# Tuning a minibinder against glutathione S-transferase epsilon

The target is an epsilon-class glutathione S-transferase from a winged insect: MAPTLYMIRYSQPVRATLMTIRAIDLDVELKEVNLIEKKQLSSDYTKLNPQHTVPTLVEEDGFTLWDSHAIMAYLVEKYGKDDSLYPKDLRKRAIINQRLHFENGILFPYTMAIIRPIIYEGEKTVPRDKADKVREAYSFLEKFLEGKNWVAGDAVSVADFSIISSITTMDVVVPVDTKTCPNVASWIKRMEKLPYYDENKKGLDQIRQIIEEKLK

The starting binder has 92 residues: SALTEEELINQMLEAIREGNAEAFLDLHDYSPRLAMLIREAGSEAGSLASFLESASEDQFDAFKSGMADYFRERGVSEEDVDALLEFLDRMR

Modelled complex:
């Protein structure tokens, strides 16, 4: 019996997890949890995941795991044909983990700070200080990509899947400027060519439409 | 907190009256709806400054039409819309 992933496609951490699942060719049962309708707050779901977040992974034996970075690492190690997306090499893994912490500590919170007020609070513009933080984060990513094709080094990893989900969402509201961040722009195009990138694009198109409707 | 749309438009009109292109570009860069007008014009530019450097004549015309419509929908006079369009032409 396949593992189950509780998810909604427009969620950034879900898109990262779905790209990982497709990249390792894993069969997973998907169960939708509508976050706009607050379905994650139901008693049945909060019994499963007390933080009431998506994604949540549930395996046949009842093992339950949430946080997309934890899920992605677990799935690559358990089901991956090789370790290329999350290498066992100590220094390669250390840099990948550093980039995953950049996403958790900087990109995801900054993204939420600019899009949640639009979606839930009727805001039509972004405060200057929040937009400046986003542009600073782009400049850090620009430097990480200097002389590199991927965010953590010479090969694609789970860090790319996590970071692309945040960057392409932030880009809807505070666009990446190709003049100041050419490496980020080139990397986005490179990610778009991956065969499993469609798992990011589907959810991105959904959240873009939601944001655009709120801004009109 | 975030500017209201009325505050944003008033500050942009002030930048136009003062001939202050830098202030206008800056205000545009903090408005997701105005950033969307660049993409609706068919450009992948990530800032108004980059757009003005790279846009085709057709892209620039579509952008101006979108900006004019945005200002009109929010009650801006035709005199001020004309000033906006002249300001955009001068920045290019």
């Amino acid at each position: 019996m396949a593992p189950t992933l509780y998810m909604i496609r427009y969620s950034q951490p879900v898109r990262a997890t779905l790209m990982t699942i497709r990249a390792i060719d894993l069969d997973v049962e998907l169960k939708e949890v509508n976050l706009i309708e607050k379905k994650q707050l139901s008693s049945d779901y909060t019994k499963l995941n007390p933080q009431h977040t998506v994604p949540t992974l549930v395996e046949e034996d009842g093992f339950t795991l949430w946080d997309s970075h934890a899920i992605m690492a677990y799935l690559v190690e358990k089901y991956g044909k090789d370790d290329s997306l999350y290498p066992k090499d100590l220094r390669k893994r250390a840099i990948i983990n550093q980039r995953l912490h950049f996403e958790n500590g900087i990109l995801f919170p900054y993204t939420m700070a600019i899009i949640r007020p639009i979606i839930y609070e009727g805001e039509k513009t972004v405060p200057r200080d929040k937009a400046d933080k986003v542009r600073e984060a782009y400049s850090f990513l620009e430097k990480f990509l200097e002389g590199k094709n991927w965010v953590a080094g010479d090969a694609v990893s789970v860090a790319d899947f996590s970071i692309i989900s945040s960057i392409t969402t932030m880009d809807v509201v505070v666009p990446v400027d190709t003049k100041t961040c050419p490496n980020v722009a080139s990397w986005i195009k490179r990610m778009e060519k991956l065969p499993y990138y469609d798992e990011n694009k589907k959810g991105l198109d959904q959240i873009r439409q939601i944001i655009e409707e709120k801004l009109k | 907190s975030a500017l209201t749309e009325e505050e944003l438009i008033n500050q942009m009109l002030e930048a136009i009256r003062e001939g202050n292109a830098e202030a206008f570009l800056d205000l545009h860069d903090y408005s997701p709806r105005l950033a969307m007008l660049i993409r609706e014009a068919g450009s992948e530019a990530g800032s108004l400054a980059s757009f003005l450097e790279s846009a085709s004549e057709d892209q620039f015309d579509a952008f101006k039409s979108g900006m004019a419509d945005y200002f009109r929908e929010r009650g801006v006079s035709e005199e001020d819309v004309d000033a906006l369009l002249e300001f955009l032409d001068r920045m290019r």

The site includes two target loops, E123 to P127 and P175 to K179. Neighbouring helices add nonpolar residues such as V173 and L215, and charged ones such as R128, D171 and K189.

All structures and outcomes here are computed, and none is measured. Each variant changes the binder and is compared with the incumbent, the best design so far.

## 1. L3Q + E5S + E44K

Binder L3, in the opening loop, hydrogen-bonds through backbone to target T125. E5, in helix 1, packs on target K124, and loop residue E44 forms a salt bridge with target K189. Is L3Q + E5S + E44K an upgrade?

Result: No, a large predicted downgrade, with no reliable bound pose. A lysine facing K189 could turn attraction into repulsion, though the other substitutions may share the blame.

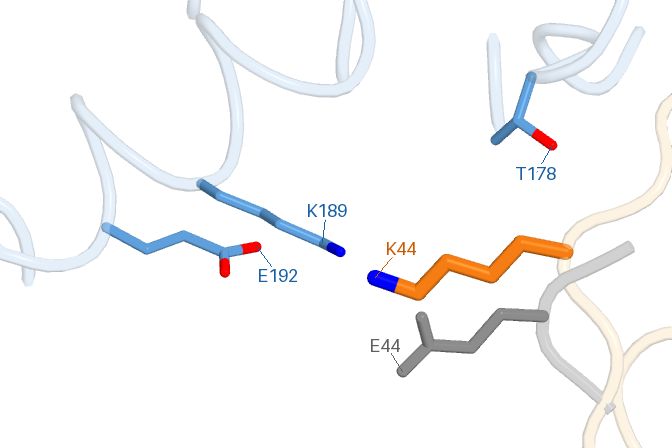
E44K near target T178, K189 and E192, with the old side chain gray, the new one orange and target residues blue. The close-ups each come from a single predicted structure, whose polar contacts are dashed; the discussion ignores those that don't recur across predictions.

## 2. L25I + P32V + M36L

L25, in helix 2, has no steady target contact. In helix 3, P32 rests on target T125, V126 and V173, and M36 on target E212 and L215. Would L25I + P32V + M36L strengthen the grip?

Result: No, the predicted grip is far weaker, and no convincing complex forms. All three replacements are nonpolar, so shape or backbone preference may be the problem.

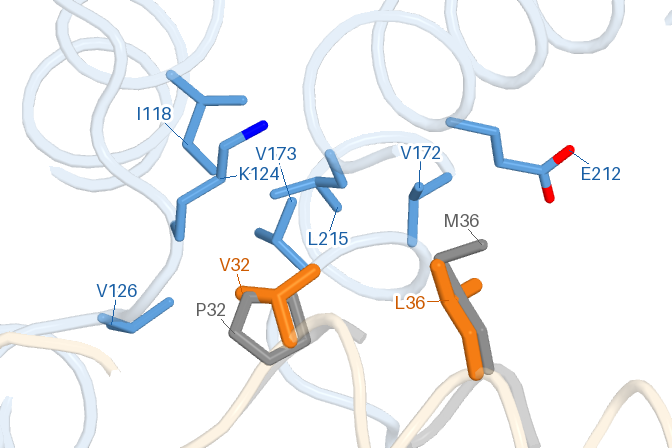
P32V and M36L among target I118, K124, V126, V172, V173, E212 and L215.

## 3. Y30R + M36Q + E40R

Y30, in helix 2, shares a backbone hydrogen bond with target V126, hydrogen-bonds to target R128 and D132, and packs on R128 and A131. M36 lies against target E212 and L215, while E40, also in helix 3, has no steady partner. Is Y30R + M36Q + E40R beneficial, detrimental or neutral?

Result: Neutral, as predicted. R30 keeps the backbone bond and adds another to V126, but brings positive charge near target R128. Q36 only grazes target E212, and R40 finds no partner. Gains and losses may cancel.

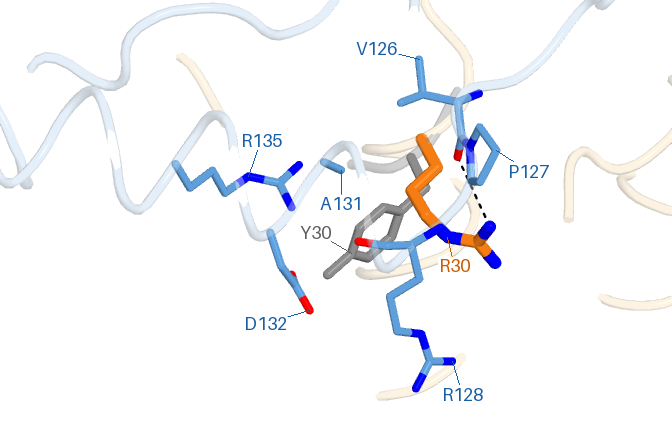
Y30R beside target V126, R128, A131 and D132.

## 4. A2L

A2, in the opening loop, packs on target P127. Is A2L an upgrade?

Result: No, more of a predicted sidegrade. Leucine loses that packing and just brushes target E123, so its extra bulk seems to find little use.

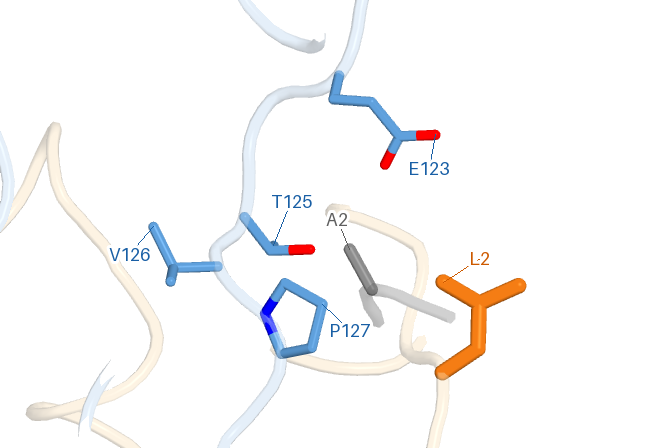
A2L beside target E123, T125, V126 and P127.

## 5. R39Q

R39, in helix 3, forms a salt bridge with target D171 but also sits near the positive target R208. Would R39Q tighten the hold?

Result: No, it weakens predicted binding. Glutamine hydrogen-bonds to the D171 backbone instead, and binder S47 loses its bond to target D177. The salt bridge appears to be worth more than relief from R208.

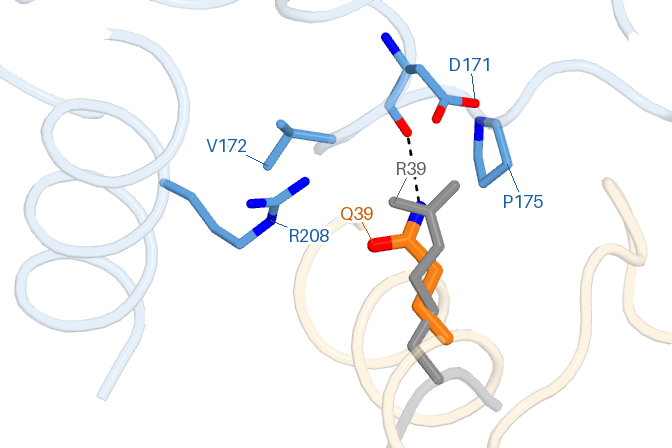
R39Q with target D171, V172, P175 and R208.

## 6. E44F

Loop residue E44 pairs with target K189. Which label fits E44F: beneficial, detrimental or neutral?

Result: Strongly detrimental in the prediction, which finds no dependable pose. Phenylalanine cannot pair with lysine's charge. Together with variant 1, this suggests that the position needs its acid.

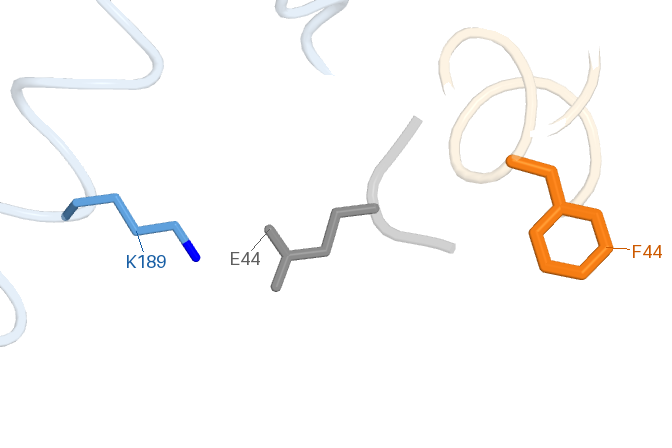
E44F laid onto the incumbent's pose, near target K189.

## 7. M36E

M36 extends from helix 3 onto target E212 and L215. Is M36E an upgrade?

Result: No, a predicted downgrade. Glutamate still touches E212, now acid against acid, and loses L215. Repulsion is a likely contributor, since uncharged glutamine also lost L215 yet was tolerated within variant 3.

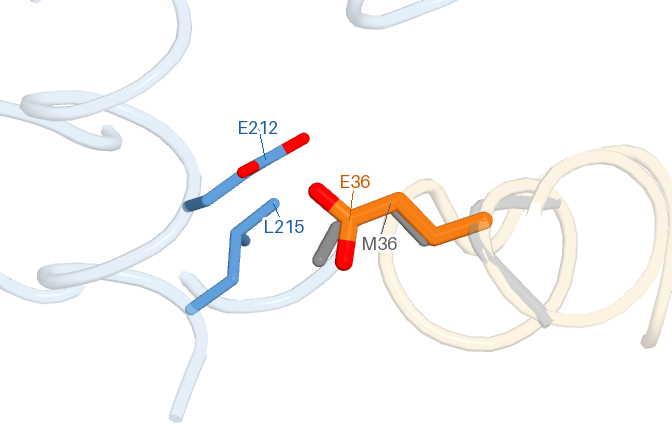
M36E facing target E212 and L215.

## 8. P32L

P32 nestles against target T125, V126 and V173. Would P32L strengthen the grip?

Result: No, predicted binding falls sharply, and the binder has no trustworthy placement. Valine here accompanied the same outcome in variant 2. Proline's compact ring may fit this patch, or its rigidity may help set up helix 3.

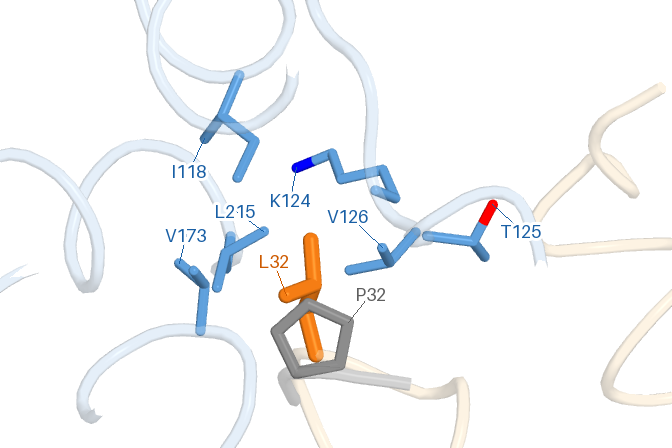
P32L among target I118, T125, V126, V173 and L215.

## 9. A2D

A2 sits against target P127. Is A2D beneficial, detrimental or neutral?

Result: Beneficial in the prediction, making this the new incumbent. Its own contacts don't explain why, since aspartate gives up the packing and approaches negative target D129. The gain may be indirect: binder D29 now forms salt bridges with target R128 and R135, and binder D26 adds a backbone hydrogen bond with R128.

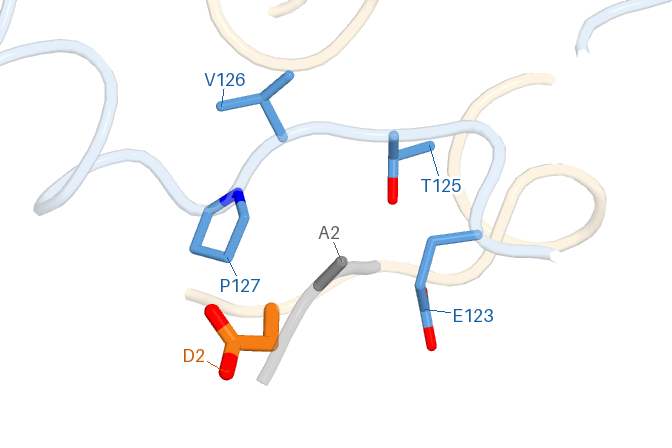
A2D beside target E123, T125, V126 and P127.

## 10. D2A + Y30Q + S47T

D2 lies near target D129. Y30 holds target V126 backbone to backbone, and both bonds to and packs on target R128. Loop residue S47 now barely reaches target D177. Is D2A + Y30Q + S47T an upgrade?

Result: Yes, a predicted upgrade, and all three carry forward. The restored A2 packs on target E123 and P127, Q30 keeps only the backbone bond, and T47 remains peripheral.

The contacts that D26 and D29 just gained disappear, but binder R39 bonds to the backbone of target V176, and binder G46 makes a backbone bond with target D177. Better seating on that loop may explain the gain, though no single substitution can claim it.

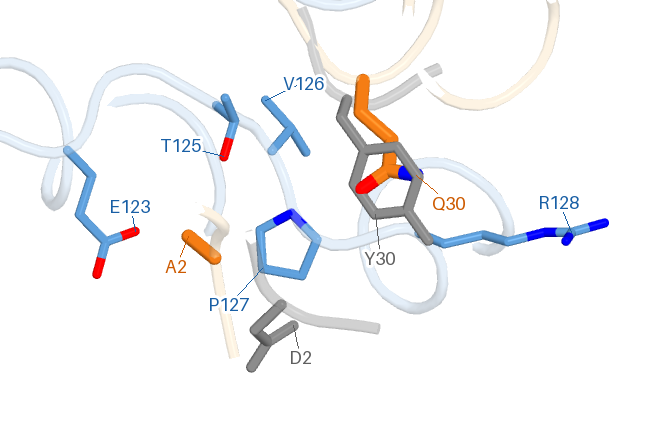
Y30Q and D2A along target E123 to R128.

## 11. A35L

A35, in helix 3, packs on target P175. Would A35L strengthen binding?

Result: Yes, predicted binding strengthens, and L35 joins the incumbent. Leucine keeps the P175 contact, while neighbouring binder M36 now also reaches target V172. The larger side chain probably fills this nonpolar patch more completely.

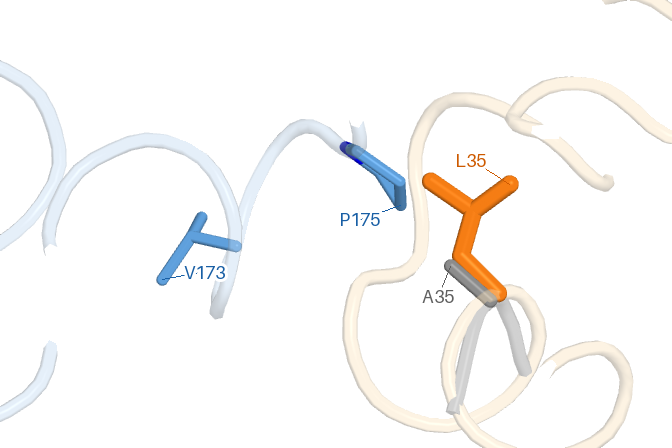
A35L against target V173 and P175.

## 12. A2M + R33Y + M36L

A2 touches target P127. In helix 3, R33 skims target L215, and M36 spans target V172, E212 and L215. Which label suits A2M + R33Y + M36L: beneficial, detrimental or neutral?

Result: Detrimental, by a wide predicted margin. M2 packs on target E123 and P127, and Y33 on L215, but L36 retains only E212. Branched leucine may lack methionine's reach. It also featured in variant 2, but is never tested alone.

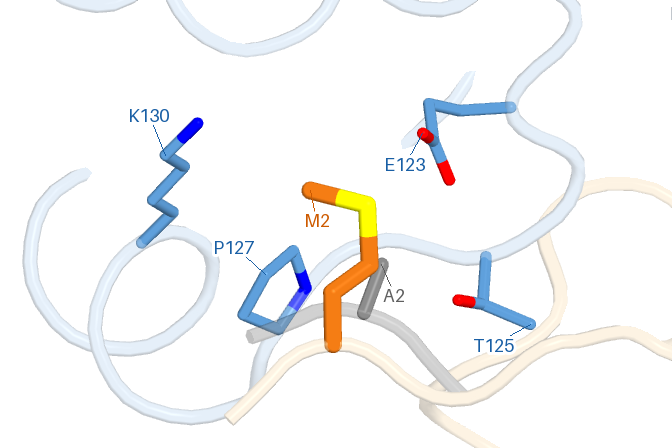
A2M near target E123, T125, P127 and K130.

## 13. E5Q

E5, in helix 1, leans on target K124. Is E5Q an upgrade?

Result: No, a sidegrade in the prediction. Glutamine makes only glancing contact with target K124 and L215, while binder P32 picks up L215. The charge at position 5 appears dispensable.

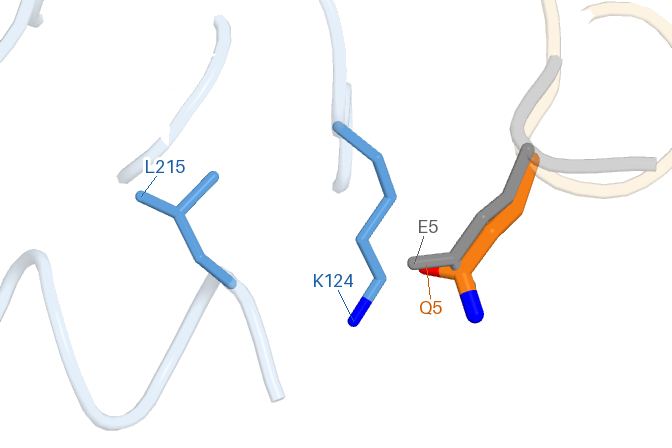
E5Q with target K124 and L215.

## 14. A2L + D29T + A45I

A2 packs on target P127. D29, in helix 2, barely meets target R135, and loop residue A45 grazes target V176 and D177. Would A2L + D29T + A45I improve the grip?

Result: No, the predicted grip weakens. L2 packs on target E123 and P127, T29 stays marginal, and I45 packs on target K179. Binder T47 gains a hydrogen bond to D177, but binder G46 loses its own. Since A2L was neutral earlier, a disturbed binder loop or the loss of D29's charge seems the likelier cause.

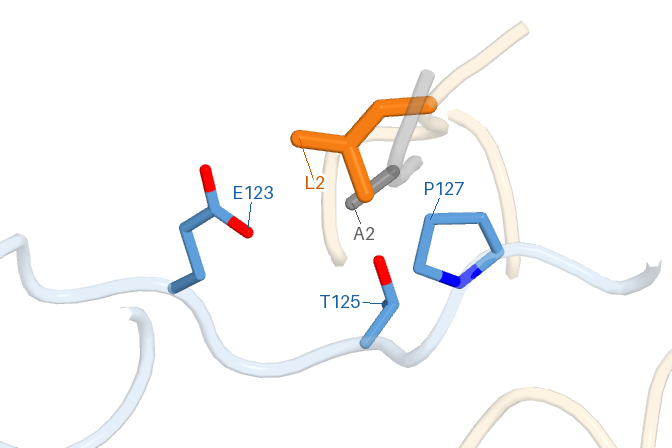
A2L beside target E123, T125 and P127.

## 15. D26H

D26, in helix 2, forms a salt bridge with target R128. Is D26H beneficial, detrimental or neutral?

Result: Predicted neutral, so the incumbent stays. Histidine hydrogen-bonds to R128 and packs against it, plausibly making up for the lost charge pair.

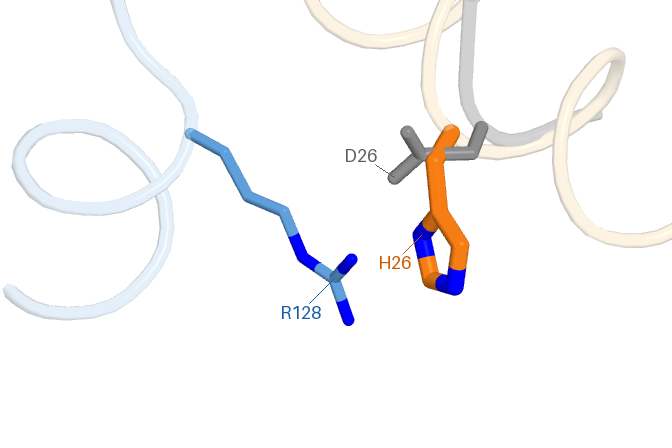
D26H next to target R128.

## 16. R39M + E44A + G46E

R39 pairs with target D171 and bonds to the backbone of target V176. In the loop, E44 pairs with target K189 and makes a backbone bond with target T178, while G46 makes one with target D177. Is R39M + E44A + G46E an upgrade?

Result: No, a large predicted downgrade, without a credible pose. Both salt bridges become impossible, and a flexible glycine gives way to an acid near D177. Any of these could contribute.

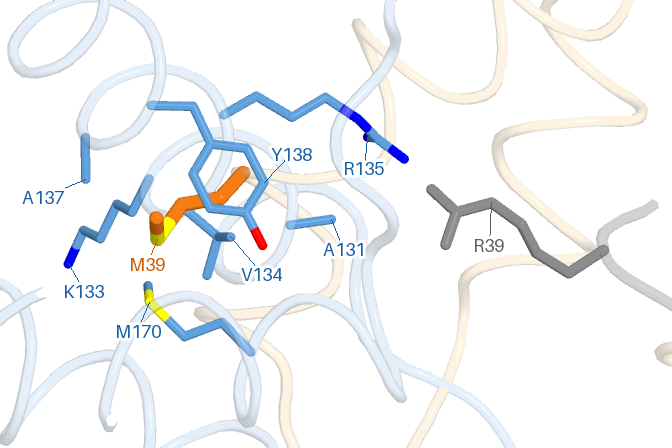
R39M laid onto the incumbent's pose, with target residues including V134, R135, Y138 and M170.

## What this target wants

The best design overall is variant 11, carrying Y30Q + A35L + S47T: SALTEEELINQMLEAIREGNAEAFLDLHDQSPRLLMLIREAGSEAGTLASFLESASEDQFDAFKSGMADYFRERGVSEEDVDALLEFLDRMR

Its modelled interface is confident, and it is predicted to bind far better than the start.

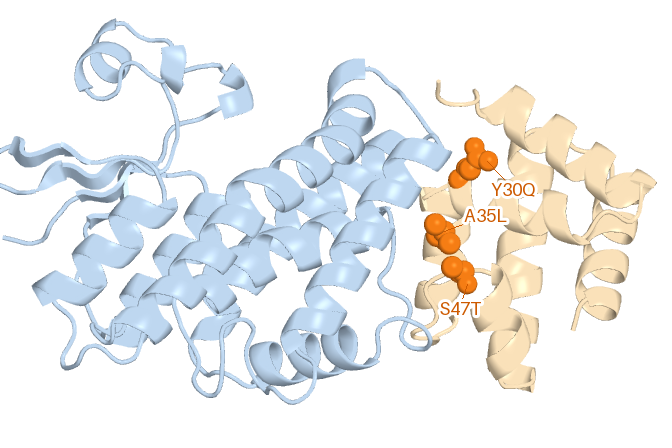
The final complex, with the target pale blue, the binder pale orange and the side chains that differ from the start as orange spheres.

The predictions favor a nonpolar centre on binder helix 3: proline at 32 against target T125, V126 and V173, leucine at 35 on target P175, and methionine at 36 across target V172, E212 and L215. Beside it, they favor arginine at 39 for target D171 and glutamate at 44 for target K189.

Backbone hydrogen bonds from binder positions 30 and 46 to target V126 and D177 also seem worth keeping. Binder S50 and E53 engage target D177 and K179, but remain untested. Positions 2, 5, 26 and 30 accept some variety in their side chains.

The predictions argue against replacing binder P32, removing the charge at 39 or 44, or placing an acid at 36 opposite target E212. Less certainly, they also disfavor leucine at 36 and bulkier residues at 45 and 46.